Q: The target is pyridoxine 5'-phosphate synthase from Alphaproteobacteria: MSRYIKLGVNIDHVATLRNARGGNYPNVVQSAKVAEQSGADSITVHIREDRRHINETDLENLLDTINVPLNLEIAAKEETVAIALKNQPKSVCFVPENRQEITTEGGLDVKKNFNHLKQMIDPMLKTDIKISLFIDPSEEQLYATKDLGVNTIELHTGAYANAFEKNIDLEFELNRLQSSAMLAEDLSLNCHAGHGLNFENVVSIAKIKNILELNIGHFIIADSIFNGLQNSIQKMKNIINEASK

The starting minibinder is: MIERPDVTDDMSLEEQAAAIIQYAQAIRDQQGELTPEEYAEHLRELHRLFQRFMQAVIAAGDDEEDELALERLLVAVARNILGDDDDFHHHHH

Computed backbone of the complex, before any changes:
């Protein structure tokens, strides 16, 4: 037996679909329970300033109902930090929501926004909440994250996913992720990864020894339209388990 | 006979989404005229096009307009495959 890699399932697009329909379906909390029962090790939701996905009621109901950890994605804003402090999810991941916060690759620009991020993060460091940042696989962003006092990163896999689809620069992008995971270990940062992962491209990511958790949302929800949420999660879990051997 | 769309990287994301939505609508509208095998083949192609579109959004970065286009496509595809009152959990039959 090799190592176990956790699967975090982002269910935001269940909430997006419910909001577009205007009723109670699809049911966000029920979807989280199905995901948990199907092998998700954590549930990820993003409470945006515009509430395009989940709202505060959804967050409260999820926390009251699921048994796996909830990972709450937020922008580094006073309002969303206050929501996290009030609700005390097991973990929070800071993600970009606007162009000032984002790199050209798509991760949070920690170096550019260091002082603001420090201001938003410092009150949370006094809690039991585990804090991570969604960043590019680059030394610059890893060092900046370490300097904030945060102990976990989520590596943005978007460039890798694009390289995989186009079959151009695939080894280069995979090596960037491998090197960043090694640097994270050297800096004593827990290393997660996500963005754009699917049944095929996840295999090589799951072989990177230093990655502890994969977070997958868009692909799982889209596949579930055709195959059902339980089947989509079970298949992803099986692929990750086989690849991590 | 339903024509499969020719979705290319030259098309804007809006054009790609519109073509995929039209295809999803055509499959639903003509379902009664398809054999089970034809229907399954069209659903596989729709699924493939949707997955390709998701990767195109990722490749374009995390621009808010591109994410909204993906969300609109998700809603449209779900409506045509699952129907208005269906639950995510029942469609895998």
């Amino acid at each position: 037996m090799s190592r176990y890699i956790k699967l975090g399932v982002n269910i935001d697009h269940v909430a997006t679909l419910r909001n577009a329909r205007g009723g109670n379906y699809p049911n966000v909390v029920q979807s989280a329970k199905v995901a948990e029962q199907s092998g998700a090790d954590s549930i990820t939701v993003h409470i945006r300033e515009d509430r395009r996905h989940i709202n505060e009621t959804d967050l409260e109901n999820l926390l009251d109902t699921i048994n796996v950890p909830l990972n709450l994605e937020i922008a580094a804003k006073e309002e969303t930090v206050a929501i996290a402090l009030k609700n005390q999810p097991k973990s929070v991941c800071f993600v970009p929501e606007n162009r000032q916060e984002i790199t050209t690759e798509g991760g949070l620009d920690v170096k550019k926004n260091f002082n603001h991020l420090k201001q938003m993060i410092d009150p949370m460091l006094k809690t039991d909440i585990k804090i991570s940042l969604f960043i590019d696989p680059s030394e610059e962003q890893l060092y900046a994250t370490k300097d904030l006092g945060v102990n976990t990163i989520e590596l943005h896999t978007g460039a890798y996913a694009n390289a995989f689809e186009k079959n151009i620069d695939l080894e280069f992008e995979l090596n960037r992720l491998q090197s960043s995971a090694m640097l994270a270990e050297d800096l004593s940062l827990n290393c997660h990864a996500g963005h754009g992962l699917n049944f095929e491209n996840v295999v090589s990511i799951a072989k990177i020894k230093n990655i502890l958790e994969l977070n997958i949302g868009h692909f799982i929800i889209a596949d579930s339209i055709f195959n059902g949420l339980q089947n989509s999660i079970q298949k992803m879990k099986n692929i990750i388990n086989e690849a991590s051997k | 006979m339903i024509e499969r769309p020719d979705v290319t990287d030259d098309m804007s994301l809006e054009e790609q989404a519109a073509a995929i939505i039209q295809y999803a609508q055509a499959i639903r509208d003509q379902q009664g005229e398809l054999t089970p095998e034809e229907y399954a083949e069209h659903l596989r192609e729709l699924h493939r096009l949707f997955q390709r579109f998701m990767q195109a959004v990722i490749a374009a970065g995390d621009d808010e307009e591109d994410e909204l286009a993906l969300e609109r496509l998700l809603v449209a595809v779900a409506r045509n495959i699952l129907g208005d009152d269906d639950d995510f959990h029942h469609h895998h039959h």

A: All structures and binding effects discussed here are computed predictions, not measurements.

Q: What happens with the binder substitutions Glu71 to Asp, Leu74 to Phe and Phe88 to His?

A: Glu71 forms a salt bridge with target Arg52, Leu74 touches target His13, Ala222 and Ile225, and Phe88 covers a hydrophobic patch around target Leu17. The variant is predicted to be neutral, so the starting design remains the template. Asp71 keeps the bridge and Phe74 occupies a similar site, while His88 loses steady contact. Gains and losses may cancel.

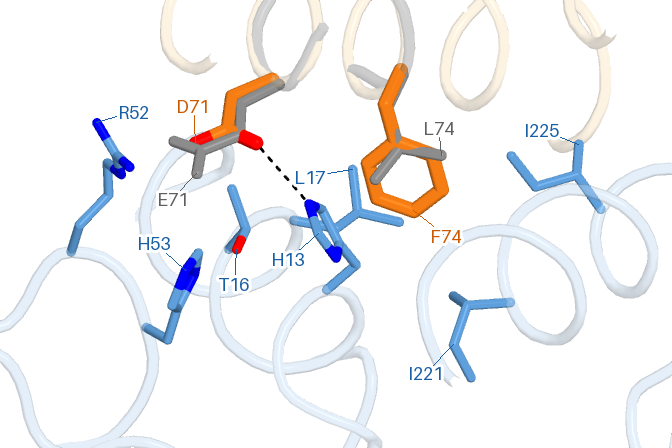
Glu71 to Asp and Leu74 to Phe, old side chains gray and new orange, with target residues including His13, Arg52 and Ile225 in blue. Throughout, dashed lines are the polar contacts of just the one model drawn; only those that persist from model to model count as bonds in the text.

Q: What about His47 to Trp with Glu64 to Asp?

A: His47, in helix 2, hydrogen-bonds to target Asp223 and touches Phe226. Glu64, in helix 3, pairs with target Arg52 but lies near Asp50. Predicted affinity rises sharply, and this becomes the template. Trp47 spreads across target Phe219, Ala222, Asp223 and Phe226, while Asp64 bridges target Arg48 and Arg52. Better burial and less charge repulsion could both contribute.

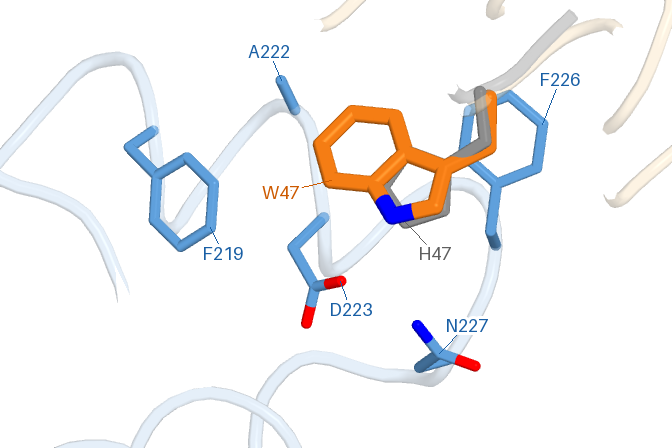
His47 to Trp, beside target Phe219, Ala222, Asp223 and Phe226.

Q: And Gln55 to Arg with Leu68 to Ala?

A: Gln55 rests against target Glu165, and Leu68 against target Arg52. This variant scores below the template. Arg55 gains a salt bridge to Glu165, but Ala68 makes no steady contact, so the lost packing may outweigh the new charge pair.

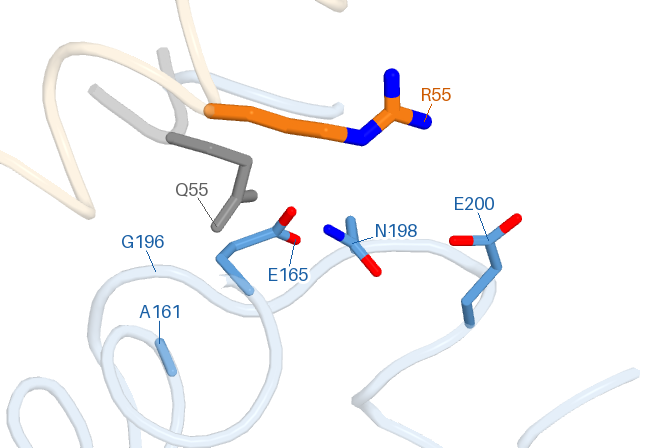
Gln55 to Arg, near target Ala161 and Glu165.

Q: How do Asp63 to Trp and Ala78 to Leu fare?

A: Loop residue Asp63 grazes target Arg99, while Ala78 in helix 3 sits against target Leu17 and Ile225. The variant is predicted to bind far worse. No reliable pose emerges, so crowding by the larger side chains is only a guess.

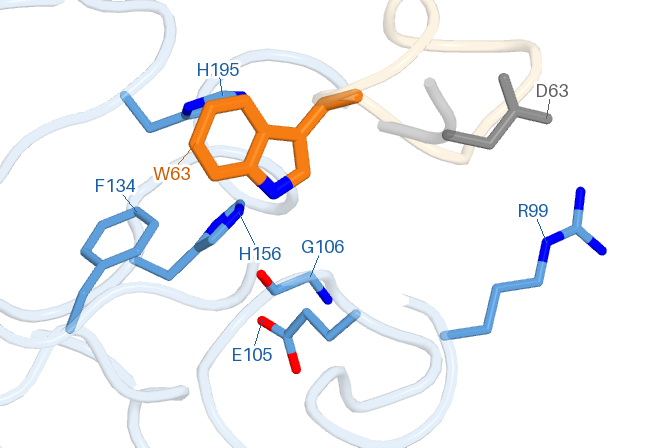
Asp63 to Trp, overlaid on the template's pose near target Arg99, His156 and His195.

Q: What follows from Ile58 to Leu and Leu82 to Lys?

A: Ile58 touches target Gly158, Ala161, Asn162 and Gly196, and Leu82 touches target Ile225. Predicted affinity falls steeply. Leu58 meets target His195 and Gly196, while Lys82 stays against Ile225. The changed branching may fit poorly, or a charge may be unwelcome beside that hydrophobic residue.

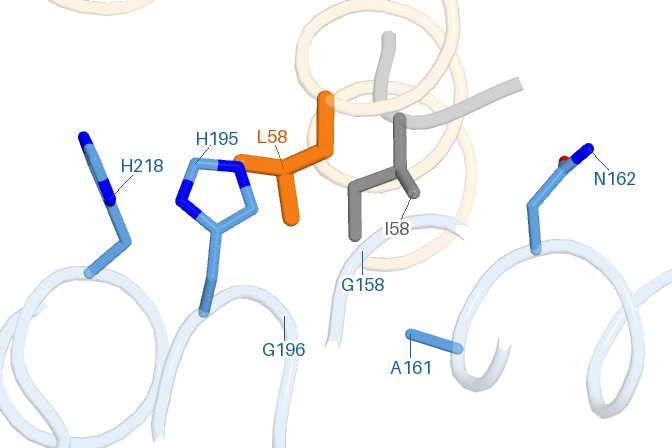
Ile58 to Leu, near target Gly158, His195 and Gly196.

Q: What about Gln55 to Leu with Asp85 to Arg?

A: Gln55 contacts target Glu165, and Asp85 only brushes target Arg21 and Tyr25. The pair comes out about level in the prediction, leaving the template unchanged. Leu55 adds contact with target Ala161, and the Arg85 backbone hydrogen-bonds to Arg21, apparently for little net benefit.

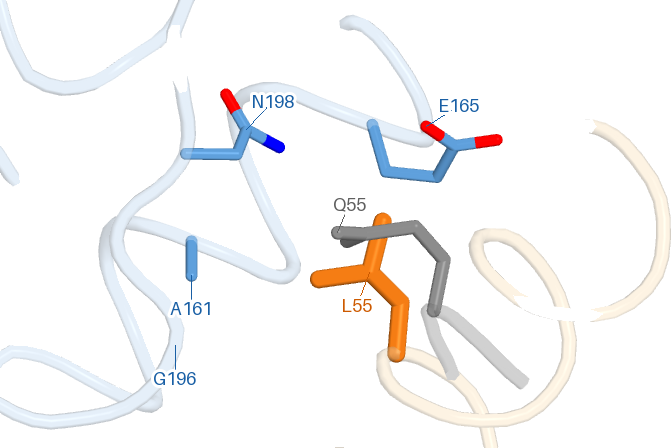
Gln55 to Leu, beside target Ala161 and Glu165.

Q: And Gln55 to Met with Glu65 to Ala?

A: Gln55 again starts against target Glu165, while Glu65 has no steady target partner. The variant scores far below the template. Met55 still touches Glu165 and Ala65 gains nothing, so the contacts do not explain the drop.

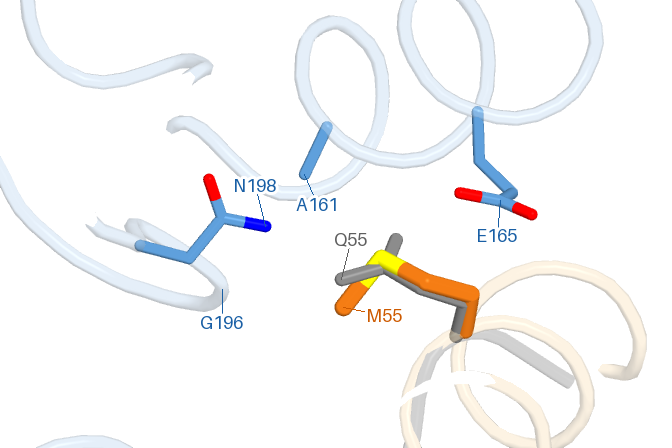
Gln55 to Met, near target Glu165 and Asn198.

Q: How about Leu43 to Tyr and Arg79 to Glu?

A: Leu43 skims target Phe226, and Arg79 hydrogen-bonds to the backbone of target Ala20. Together they are predicted to be strongly deleterious, with no dependable placement of the binder. Glutamate cannot donate arginine's hydrogen bond, which may be part of the cause.

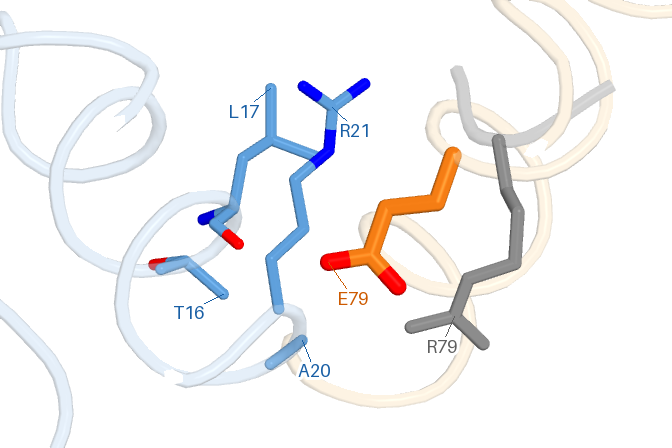
Arg79 to Glu, overlaid on the template's pose near target Ala20 and Arg21.

Q: What do Met54 to Leu and Ala59 to Trp do?

A: In helix 2, Met54 lies against target His218, Phe219 and Ala222, while Ala59 just reaches target Asn162 and Lys166. The variant comes out far behind in the prediction. Its pose is uncertain, but leucine may fit less well than flexible methionine, or tryptophan may lack room.

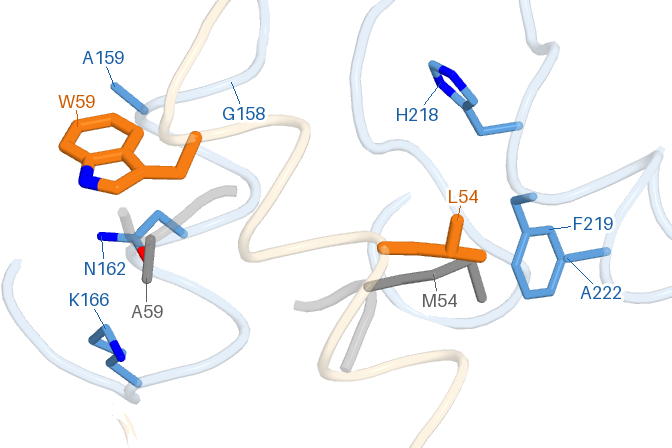
Met54 to Leu and Ala59 to Trp, near target Asn162, Lys166, His218 and Phe219.

Q: And Asp85 to Asn with His89 to Leu?

A: Both lie in the binder's tail, where Asp85 grazes target Arg21 and Tyr25, and His89 has no steady contact. The variant is predicted to bind better and becomes the template. Leu89 nestles against target Gln30, Ser31 and Val34, with backbone hydrogen bonds to target Leu229 and Gln230. Asn85 has no steady partner, so anchoring by leucine seems the likelier reason.

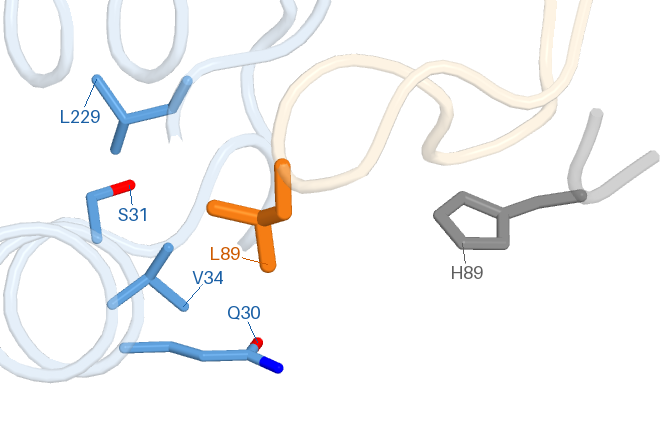
His89 to Leu, with the old binder overlaid on the new pose, near target Gln30, Ser31, Val34 and Leu229.

Q: What about Ile58 to Asp, Asp86 to Met and Phe88 to Leu?

A: Here Ile58 touches target Gly158 and Gly196, Asp86 touches target Tyr25, and Phe88 lies among target residues including Val14, Pro26 and Ile221. Predicted affinity rises, and all three enter the template. Asp58 hydrogen-bonds to target His218 and, through its backbone, His195. Met86 covers target Leu17, Arg21 and Pro26. Leu88 meets target Leu17, Ser224 and Ile225, keeping a backbone bond to Leu229. A polar partner for the histidines and a more hydrophobic tail may both help.

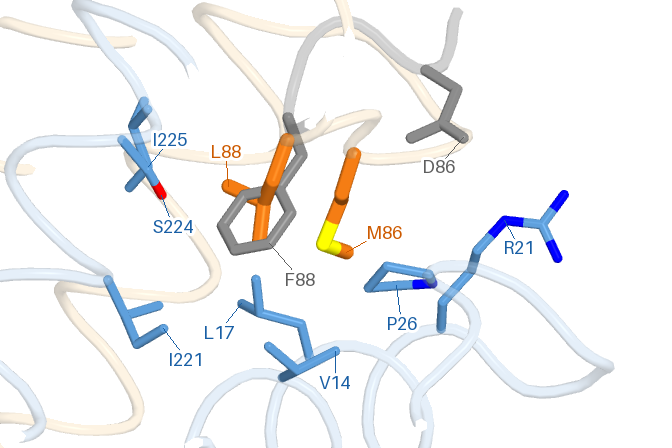
Phe88 to Leu and Asp86 to Met, near target Leu17, Arg21, Pro26 and Ile225.

Q: How do Leu70 to Phe, Leu88 to Arg and Leu89 to Val fare?

A: Leu70 touches target His218, Leu88 the target's Leu17 and Ile225 patch, and Leu89 target Gln30, Val34 and Leu229. The variant is predicted to bind worse. Phe70 adds target His13, but Arg88 loses steady contact, and Val89 shifts to target Ser224 and takes over the Leu229 backbone bond. The tail probably loses hydrophobic anchoring.

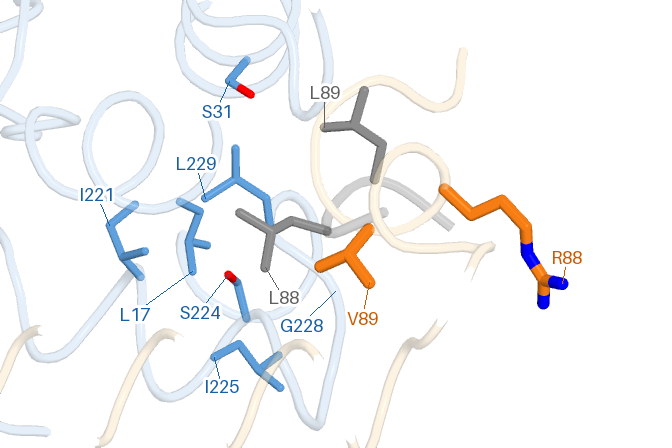
Leu89 to Val and Leu88 to Arg, near target Leu17, Ser224, Ile225 and Leu229.

Q: And Leu43 to Trp with His91 to Gln?

A: Leu43 now rests on target Phe226, and His91 hydrogen-bonds to target Asn231 and the Asn227 backbone. This pair scores below the template. Trp43 keeps Phe226, whereas Gln91 only brushes target Asn227 and Gly228, so the missing hydrogen bonds are a plausible cause.

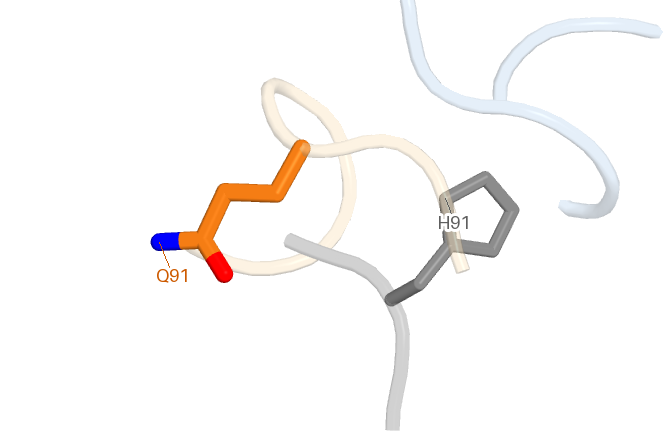
His91 to Gln, with the old binder overlaid on the new pose and no target residue close enough to draw.

Q: What about Asp58 to Ile, Leu70 to Arg and His91 to Ile?

A: Asp58 hydrogen-bonds to target His195 and His218, Leu70 touches His218, and His91 bonds to target Asn227 and Asn231. Predicted affinity falls sharply, and no trustworthy pose remains. Isoleucine occupies position 58 in earlier templates, suggesting that the other substitutions, or the combination, account for much of the loss.

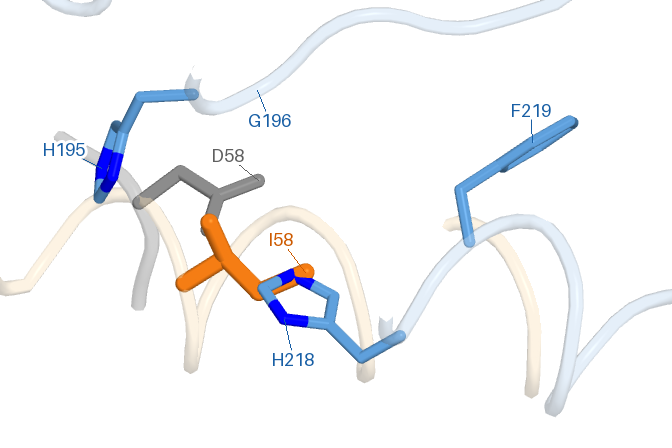
Asp58 to Ile, overlaid on the template's pose near target His195, Gly196 and His218.

Q: And Trp47 to His with Ile81 to Trp?

A: Trp47 covers target Phe219, Ala222, Asp223 and Phe226, and Ile81 touches target Ile225. The variant comes out far behind in the prediction. His47 hydrogen-bonds to Asp223 but gives up Phe219 and Ala222, while Trp81 reaches Ile225 and Phe226. This fits a preference for tryptophan at 47, though no variant changes that position alone.

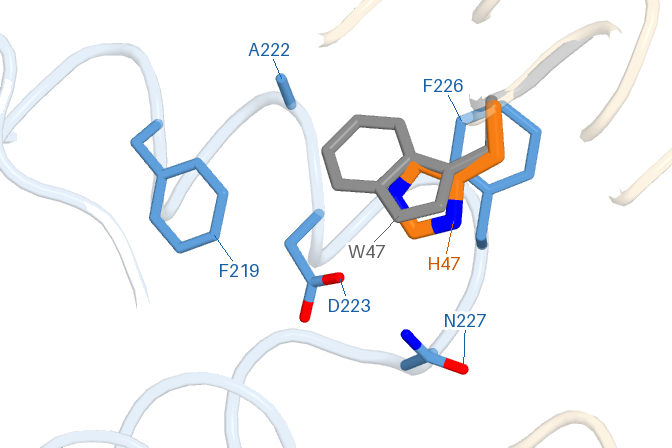
Trp47 to His, beside target Phe219, Ala222, Asp223 and Phe226.

Q: Which design is best overall?

A: The template carrying Trp47, Asp58, Asp64, Asn85, Met86, Leu88 and Leu89 is predicted to bind far better than the start, with a confidently modelled interface: MIERPDVTDDMSLEEQAAAIIQYAQAIRDQQGELTPEEYAEHLRELWRLFQRFMQAVDAAGDDDEDELALERLLVAVARNILGDNMDLLHHHH

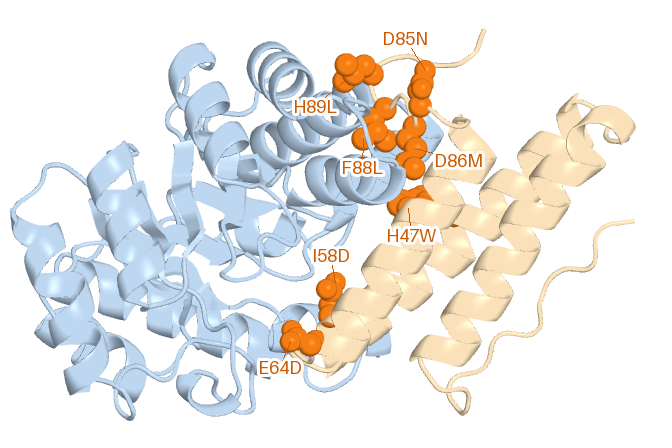
The final complex, with the target pale blue, the binder pale orange and side chains that differ from the start as orange spheres.

Q: What does this target want from a binder?

A: The predictions favor hydrophobic cover for target Phe219, Ala222, Ile225 and Phe226, with a large aromatic at binder position 47 supported by Phe50, Met54, Leu74, Ala78, Ile81 and Leu82. They favor aspartate at 58, beside the target's histidines, and at 64, although that residue's salt bridges are not evident in the final model. In the tail, they favor nonpolar Met86, Leu88 and Leu89 along target Leu17, Pro26 and Val34, with His91 supplying hydrogen bonds.

They disfavor variants that add bulk at binder positions 43, 59, 63, 78 or 81, place positive charge at 70, 82 or 88, or remove the contacts of Leu68 or Arg79. Because the substitutions come in groups, each preference is an inference.